The surface this binder covers is made of short helices and the loops between them, and mixes acidic residues, histidines and hydrophobic side chains. It belongs to the cytochrome b5 heme-binding domain of SCS7, the ceramide very long chain fatty acid hydroxylase of Saccharomyces cerevisiae. All structures here are computed, and every effect on binding is an estimate that no experiment has checked.

The target sequence is: LELFSKKTVQEHNTANDCWVTYQNRKIYDVTRFLSEHPGGDESILDYAGKDITEIMKDSDVHEHSDSAYEILEDEYLIGYLA

The binder is a nanobody of 120 residues, and it starts as: EVQLVESGGGLVQPGGSLTLSCAASGSVSGIIRMAWYRQAPGKKRELVAEITRRGSTNYMDSVKGRFTISRDNAKNSVYLQMNSLRAEDTAVYYCAAERFGLLRRPEQHWGQGTLVTVSS

Predicted complex (target, then binder):
């Protein structure tokens, strides 16, 4: 998997090209996820090109599960921050 | 959104076998778990079997060794092979899918159900 700068990640900040980081390390390309879930996950755009660690800790908004992290790793992980 | 279509239910004698199928369509890339539930008259809906994206399975105790859940990721389908059927297995069987939510709780999606009747 490739290393990317934070500046590069910040450039992927639109609905048609949306990257997010987790724990300031992992980079997920969630563009396809957004295109397949219109109306339900558009709040992701508020974090396009940004880190989602803190918002993913909100138990009222996001239920943590091993399966959720597995899908991020299996289908959306594209690299790491340098 | 996710649509689930079950098939394979019917009437079978005790000791018989049935295969239930469930095809998922729509926004399927976010499905993290598929499962079969059942509900008999006057009882709560109960988890029968589940399978994760990576293939880990879990079964209710009364069906272990008799039922097998499997998944075909290319067809976005899940199957329940039911062998050695008993009268107690009579129920409406529901396919369920849990869809990943990145910044929100996972959503459960349900099919309409398929009736399995085991009659002596």
């Amino acid at each position: 998997l490739e290393l990317f700068s934070k500046k590069t990640v910040q450039e992927h900040n639109t609905a048609n090209d949306c990257w997010v980081t987790y724990q300031n390390r992992k980079i997920y390309d969630v563009t396809r996820f957004l295109s397949e879930h219109p109306g339900g996950d558009e709040s992701i755009l508020d974090y396009a090109g940004k880190d989602i660690t803190e918002i993913m800790k909100d138990s009222d908004v996001h239920e943590h599960s091993d399966s959720a992290y597995e899908i991020l790793e299996d289908e959306y992980l594209i690299g790491y921050l340098a | 959104e996710v649509q689930l279509v079950e098939s394979g239910g019917g009437l079978v004698q005790p000791g018989g076998s049935l295969t239930l199928s469930c095809a998922a369509s729509g926004s399927v890339s976010g499905i993290i778990r598929m499962a079969w539930y059942r509900q008999a008259p006057g009882k709560k809906r109960e988890l029968v079997a589940e399978i994760t994206r990576r293939g880990s399975t879990n079964y209710m105790d009364s069906v272990k060794g008799r039922f097998t859940i499997s998944r075909d990721n290319a067809k976005n389908s899940v199957y329940l092979q039911m062998n050695s059927l008993r009268a107690e297995d009579t129920a409406v069987y529901y396919c369920a899918a849990e869809r990943f939510g990145l910044l929100r709780r996972p959503e459960q999606h349900w099919g309409q159900g398929t009736l399995v009747t085991v009659s002596s």

Residues are numbered sequentially along each chain, without an antibody numbering scheme. Each variant is made from the running best, which at first is the starting design.

What happens when R99T puts a small, neutral threonine into the binder's CDR3 loop? Predicted binding is essentially unchanged. Neither the starting design nor this variant can be placed reliably on the target, so there are no contacts to compare. The starting design remains the running best.

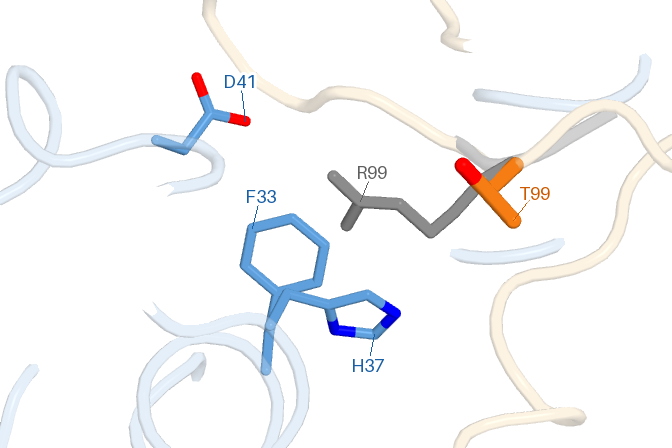
R99T is shown near target F33, H37 and D41, with the old side chain in gray, the new one in orange and the target's residues in blue. The close-ups each come from a single predicted structure, whose polar contacts are dashed; the discussion ignores those that don't recur across predictions.

How does P106R, farther along CDR3, fare? Predicted affinity falls, and the mutation is dropped. It removes a backbone constraint and adds a positive charge, but with no dependable model of the complex, neither can be singled out as the cause.

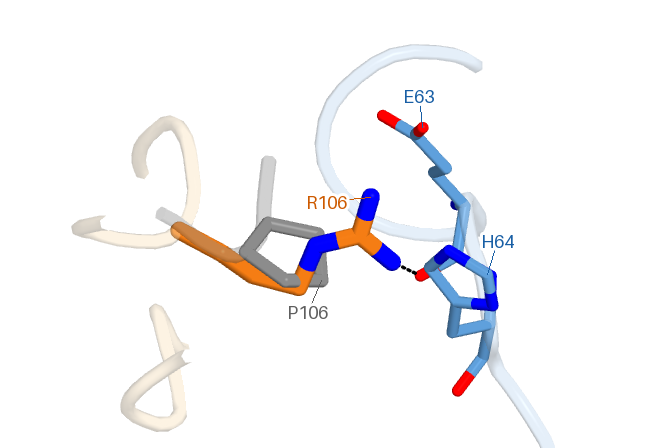
P106R is shown with target E63 and H64.

What comes of combining G30P and I32E in CDR1 with R105P in CDR3? Together they are predicted to weaken binding. The variant gains two prolines and becomes more negative, yet its position on the target is still uncertain, so contacts cannot explain the loss. The starting design stays.

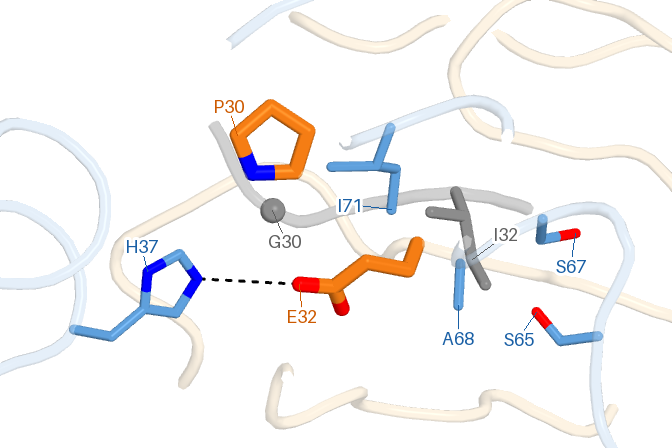
I32E and G30P are shown with target H37, S65, S67, A68 and I71.

And what does I32E do by itself? Predicted binding is again reduced, and the variant is set aside. Trading a hydrophobic isoleucine for a charged glutamate does not suit the starting background, though the placement is too uncertain to show why.

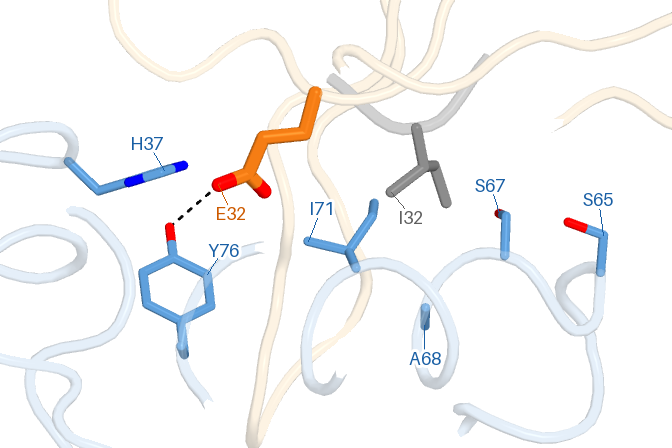
I32E is shown among target H37, S65, S67, A68, I71 and Y76.

What if G30P and I32E are joined by R53Y in CDR2? Predicted affinity rises sharply, and all three mutations enter the running best. The binder now takes up a defined position against a target helix. Its P30 rests on target I71, while its E32 hydrogen-bonds to target S65 and lies against S67, A68 and I71. Binder Y53 spreads over target S67, E70, I71, D74 and E75, with a hydrogen bond to E75 and backbone hydrogen bonds to S67 and E70.

Tyrosine offers a flat ring to cover a helix and a hydroxyl to meet a carboxylate, which plausibly suits this site. Because the CDR1 mutations have so far appeared only in weaker variants, Y53 looks important, but this variant cannot show that it would be enough alone.

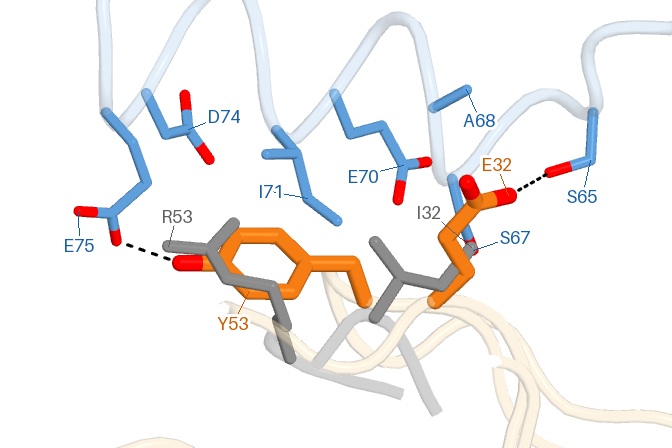
R53Y and I32E are shown with target S65, S67, A68, E70, I71, D74 and E75.

Does S29Y, which adds an aromatic ring to CDR1, make a difference? Predicted binding stays about level, so S29 is kept. The serine hydrogen-bonds to target H37, whereas the tyrosine leans against it. Elsewhere, gains such as binder P30 reaching target Y76 come with losses such as binder V28 leaving target E36, and the exchanges appear to cancel.

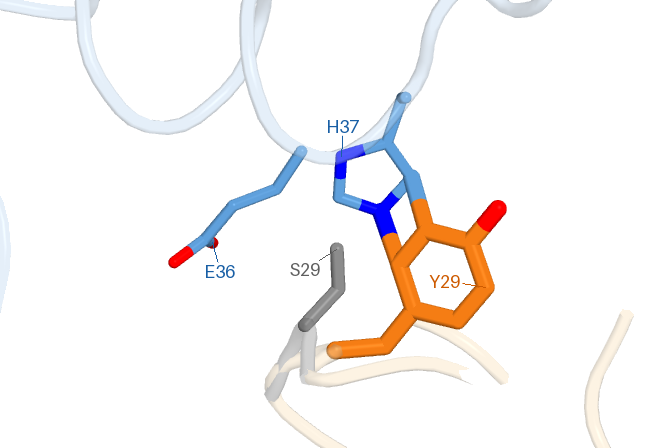
S29Y is shown beside target E36 and H37.

What does R105P in CDR3 do when made alone on the running best? It is predicted to strengthen binding and is carried forward. Binder R105 forms a hydrogen bond between its backbone and that of target V61, whereas P105 sits against target H62. Binder P30 also gains contact with target E75, while Y53 loses its backbone hydrogen bond to target E70.

The proline may steady the loop while offering the histidine a compact nonpolar surface. This mutation was earlier part of a weaker triple variant, so a combination's result need not apply to each member.

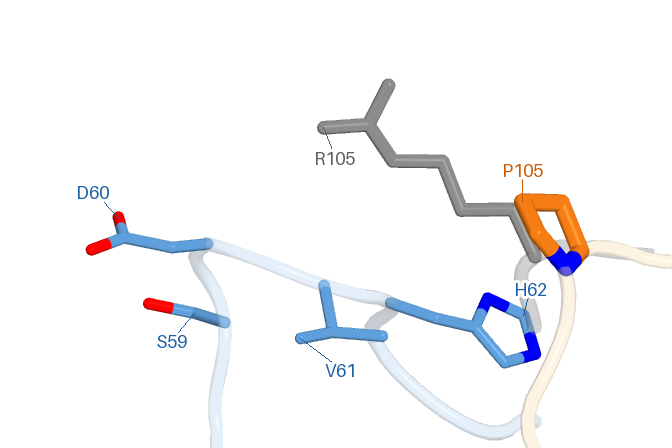
R105P is shown with target S59, D60, V61 and H62.

How does the design respond to Y53S, which keeps a hydroxyl in CDR2 on a smaller side chain? Predicted affinity falls steeply, and Y53 stays. The tyrosine covers the target helix from S67 to E75, but with serine the binder no longer has a trustworthy placement. Serine probably lacks both the area to cover that helix and the reach to bond with target E75.

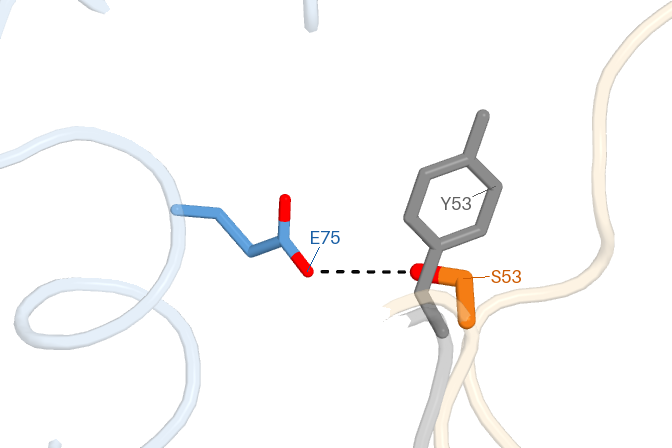
Y53S is shown near target E75, with the old binder laid onto the new pose.

What follows from L102F, an exchange of one hydrophobic CDR3 residue for another? Predicted binding is improved, and F102 joins the running best. The leucine touches target V30, F33 and I44 and makes a backbone hydrogen bond to H64. Phenylalanine keeps all of these, extends to target I52 and L72, and adds a backbone hydrogen bond to H62. The likely reading is that this nonpolar pocket has room to spare and the larger ring fills it more completely.

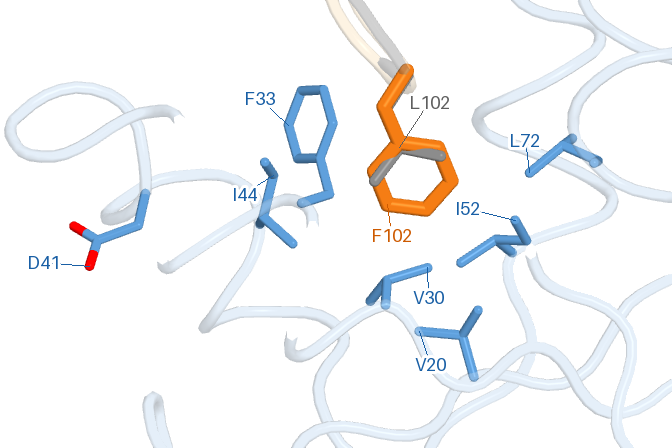
L102F is shown among target V20, V30, F33, D41, I44, I52 and L72.

Where do Y53V in CDR2 and F100V and P105S in CDR3 take the design? They are predicted to weaken binding greatly, and none is kept. In the running best, Y53 covers the target helix, F100 nestles among target F33, A68, I71, L72 and Y76, and P105 meets target H62. The variant has no reliable bound arrangement. Shrinking two aromatic residues and loosening the loop could all contribute, but their shares cannot be separated.

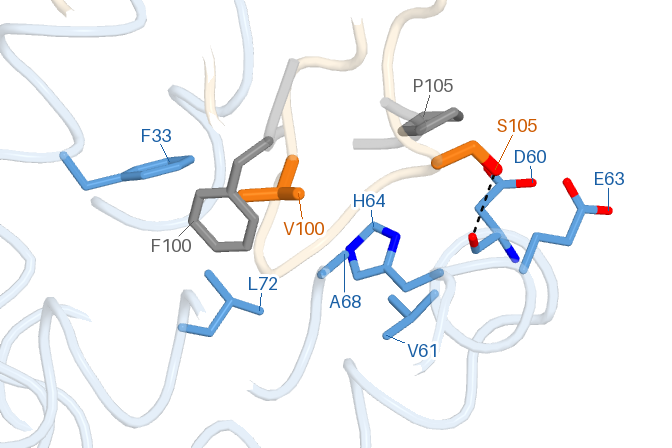
F100V and P105S are shown with target F33, D60, V61, E63, H64, A68 and L72.

What is the effect of R99L, which swaps a CDR3 charge for a hydrophobic side chain? Predicted affinity hardly moves, and R99 remains. The arginine lies against target H37 and hydrogen-bonds to it, while leucine finds no lasting partner. Binder V28 and S29 lose their contacts with target E36, but gains include binder P106 touching target H62. The arginine's contacts seem dispensable, or at least easily offset.

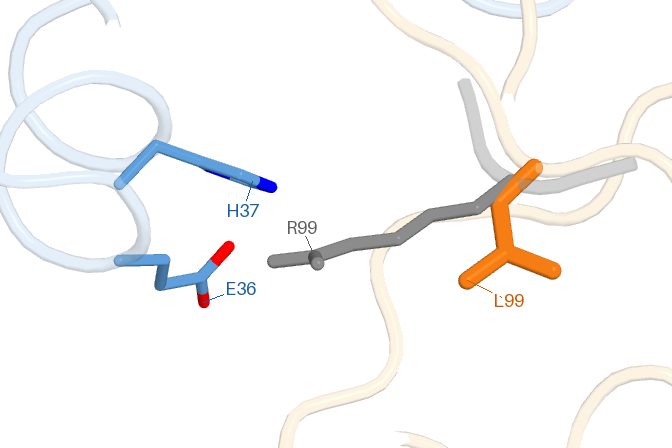
R99L is shown beside target E36 and H37.

How does E32T, a shorter and uncharged polar residue in CDR1, compare? Predicted binding is strongly reduced, so E32 is retained. Threonine still touches target S67 and I71 and makes a backbone hydrogen bond to S67, but it lacks glutamate's hydrogen bond to S65 and contact with A68. Binder Y53 also stops packing against target S67. Glutamate's length and hydrogen-bonding tip may help seat both CDR1 and CDR2 on the helix.

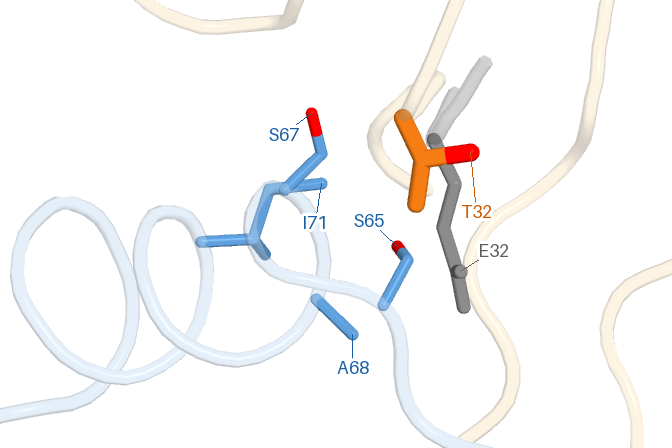
E32T is shown with target S65, S67, A68 and I71.

What does a positive charge in CDR1, from V28K, bring? There is no appreciable change in predicted binding, and V28 stays. The valine rests on target E36, whereas lysine only grazes target R32 and E36 and forms no salt bridge with the glutamate. Elsewhere, binder R54 gains a salt bridge to target E73 while binder S29, R99 and R104 lose hydrogen bonds, in what seems an even trade overall.

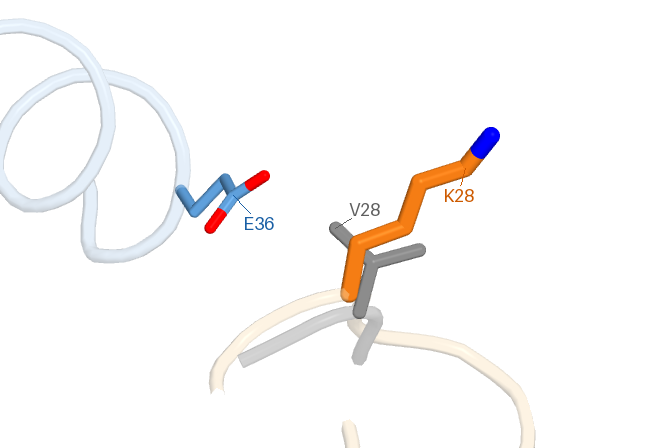
V28K is shown next to target E36.

What about three conservative mutations together, V28L in CDR1 with F100L and F102Y in CDR3? Predicted affinity falls a long way, and the running best stands. Binder L28 keeps contact with target E36 and adds a backbone hydrogen bond to it. L100 retains target A68 and I71 and gains a backbone hydrogen bond to H37, but gives up F33, L72 and Y76. Y102 loses target V30, I44 and I52, meeting M56 and A68 instead and hydrogen-bonding to the A68 backbone.

The new hydrogen bonds apparently do not repay the lost hydrophobic packing. Leucine may be too small at 100, and a hydroxyl may be unwelcome in the pocket around 102, but neither mutation is tested alone.

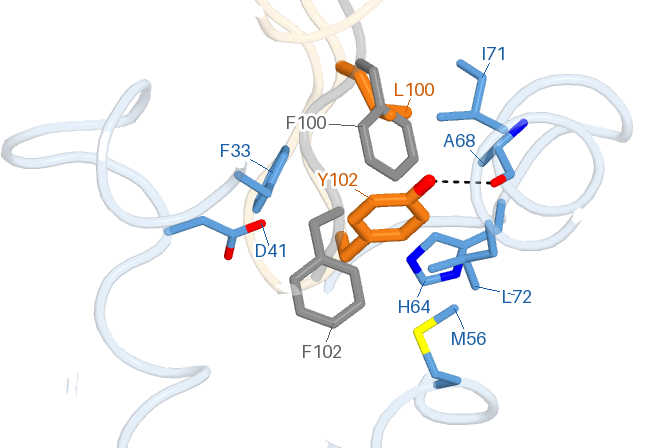
F102Y and F100L are shown with target F33, D41, M56, H64, A68, I71 and L72.

How does an aromatic ring perform in CDR1 when introduced by E32F? It is predicted to weaken binding by a wide margin and is not adopted. Phenylalanine touches target S67, A68 and I71 as glutamate does, but its side chain cannot hydrogen-bond to S65. Binder Y53 also loses its hold on target S67. Both replacements of E32 thus forfeit the S65 bond and disturb Y53, which suggests that packing alone is not enough here.

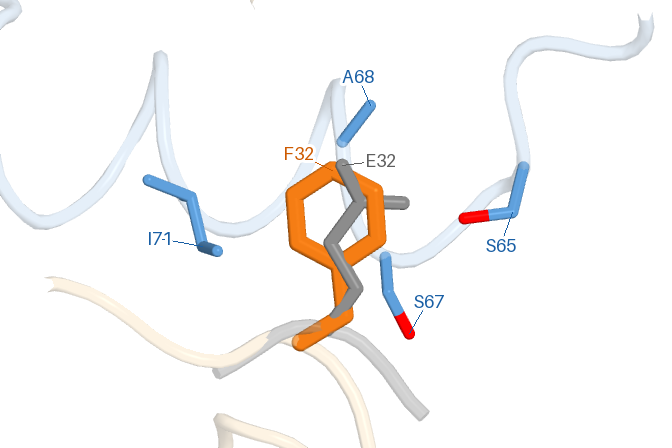
E32F is shown with target S65, S67, A68 and I71.

The best design overall carries G30P, I32E, R53Y, L102F and R105P. Its predicted binding is far stronger than that of the starting design, although the modeled interface is only moderately certain.

Its sequence is: EVQLVESGGGLVQPGGSLTLSCAASGSVSPIERMAWYRQAPGKKRELVAEITYRGSTNYMDSVKGRFTISRDNAKNSVYLQMNSLRAEDTAVYYCAAERFGFLRPPEQHWGQGTLVTVSS

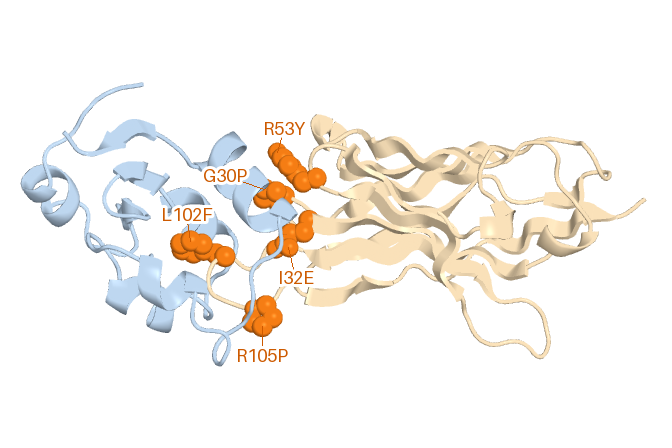
The whole final complex is shown with the target in pale blue, the binder in pale orange and the side chains that differ from the start as orange spheres.

The predictions favor a binder that covers the target helix from S67 to E75 and fills the hydrophobic pocket beside it. On the helix, they favor tyrosine at binder position 53 and glutamate at 32, which reaches target S65. These arrive together with P30, and the glutamate alone is unfavorable in the starting design. Binder R54 adds a salt bridge to target D74.

In the pocket, the models prefer phenylalanine to leucine at binder position 102, flanked by F100 and by L103, which lies against target I44, I55 and M56. Proline is favored at binder position 105, beside target H62, which also receives backbone hydrogen bonds from binder residues 102 to 104.

The single mutations tried at binder positions 28, 29 and 99 barely shift predicted affinity. What the predictions discourage is shrinking Y53, replacing E32 with residues that lose the bond to target S65, and combinations that give up hydrophobic packing at 100 and 102, even when they add hydrogen bonds.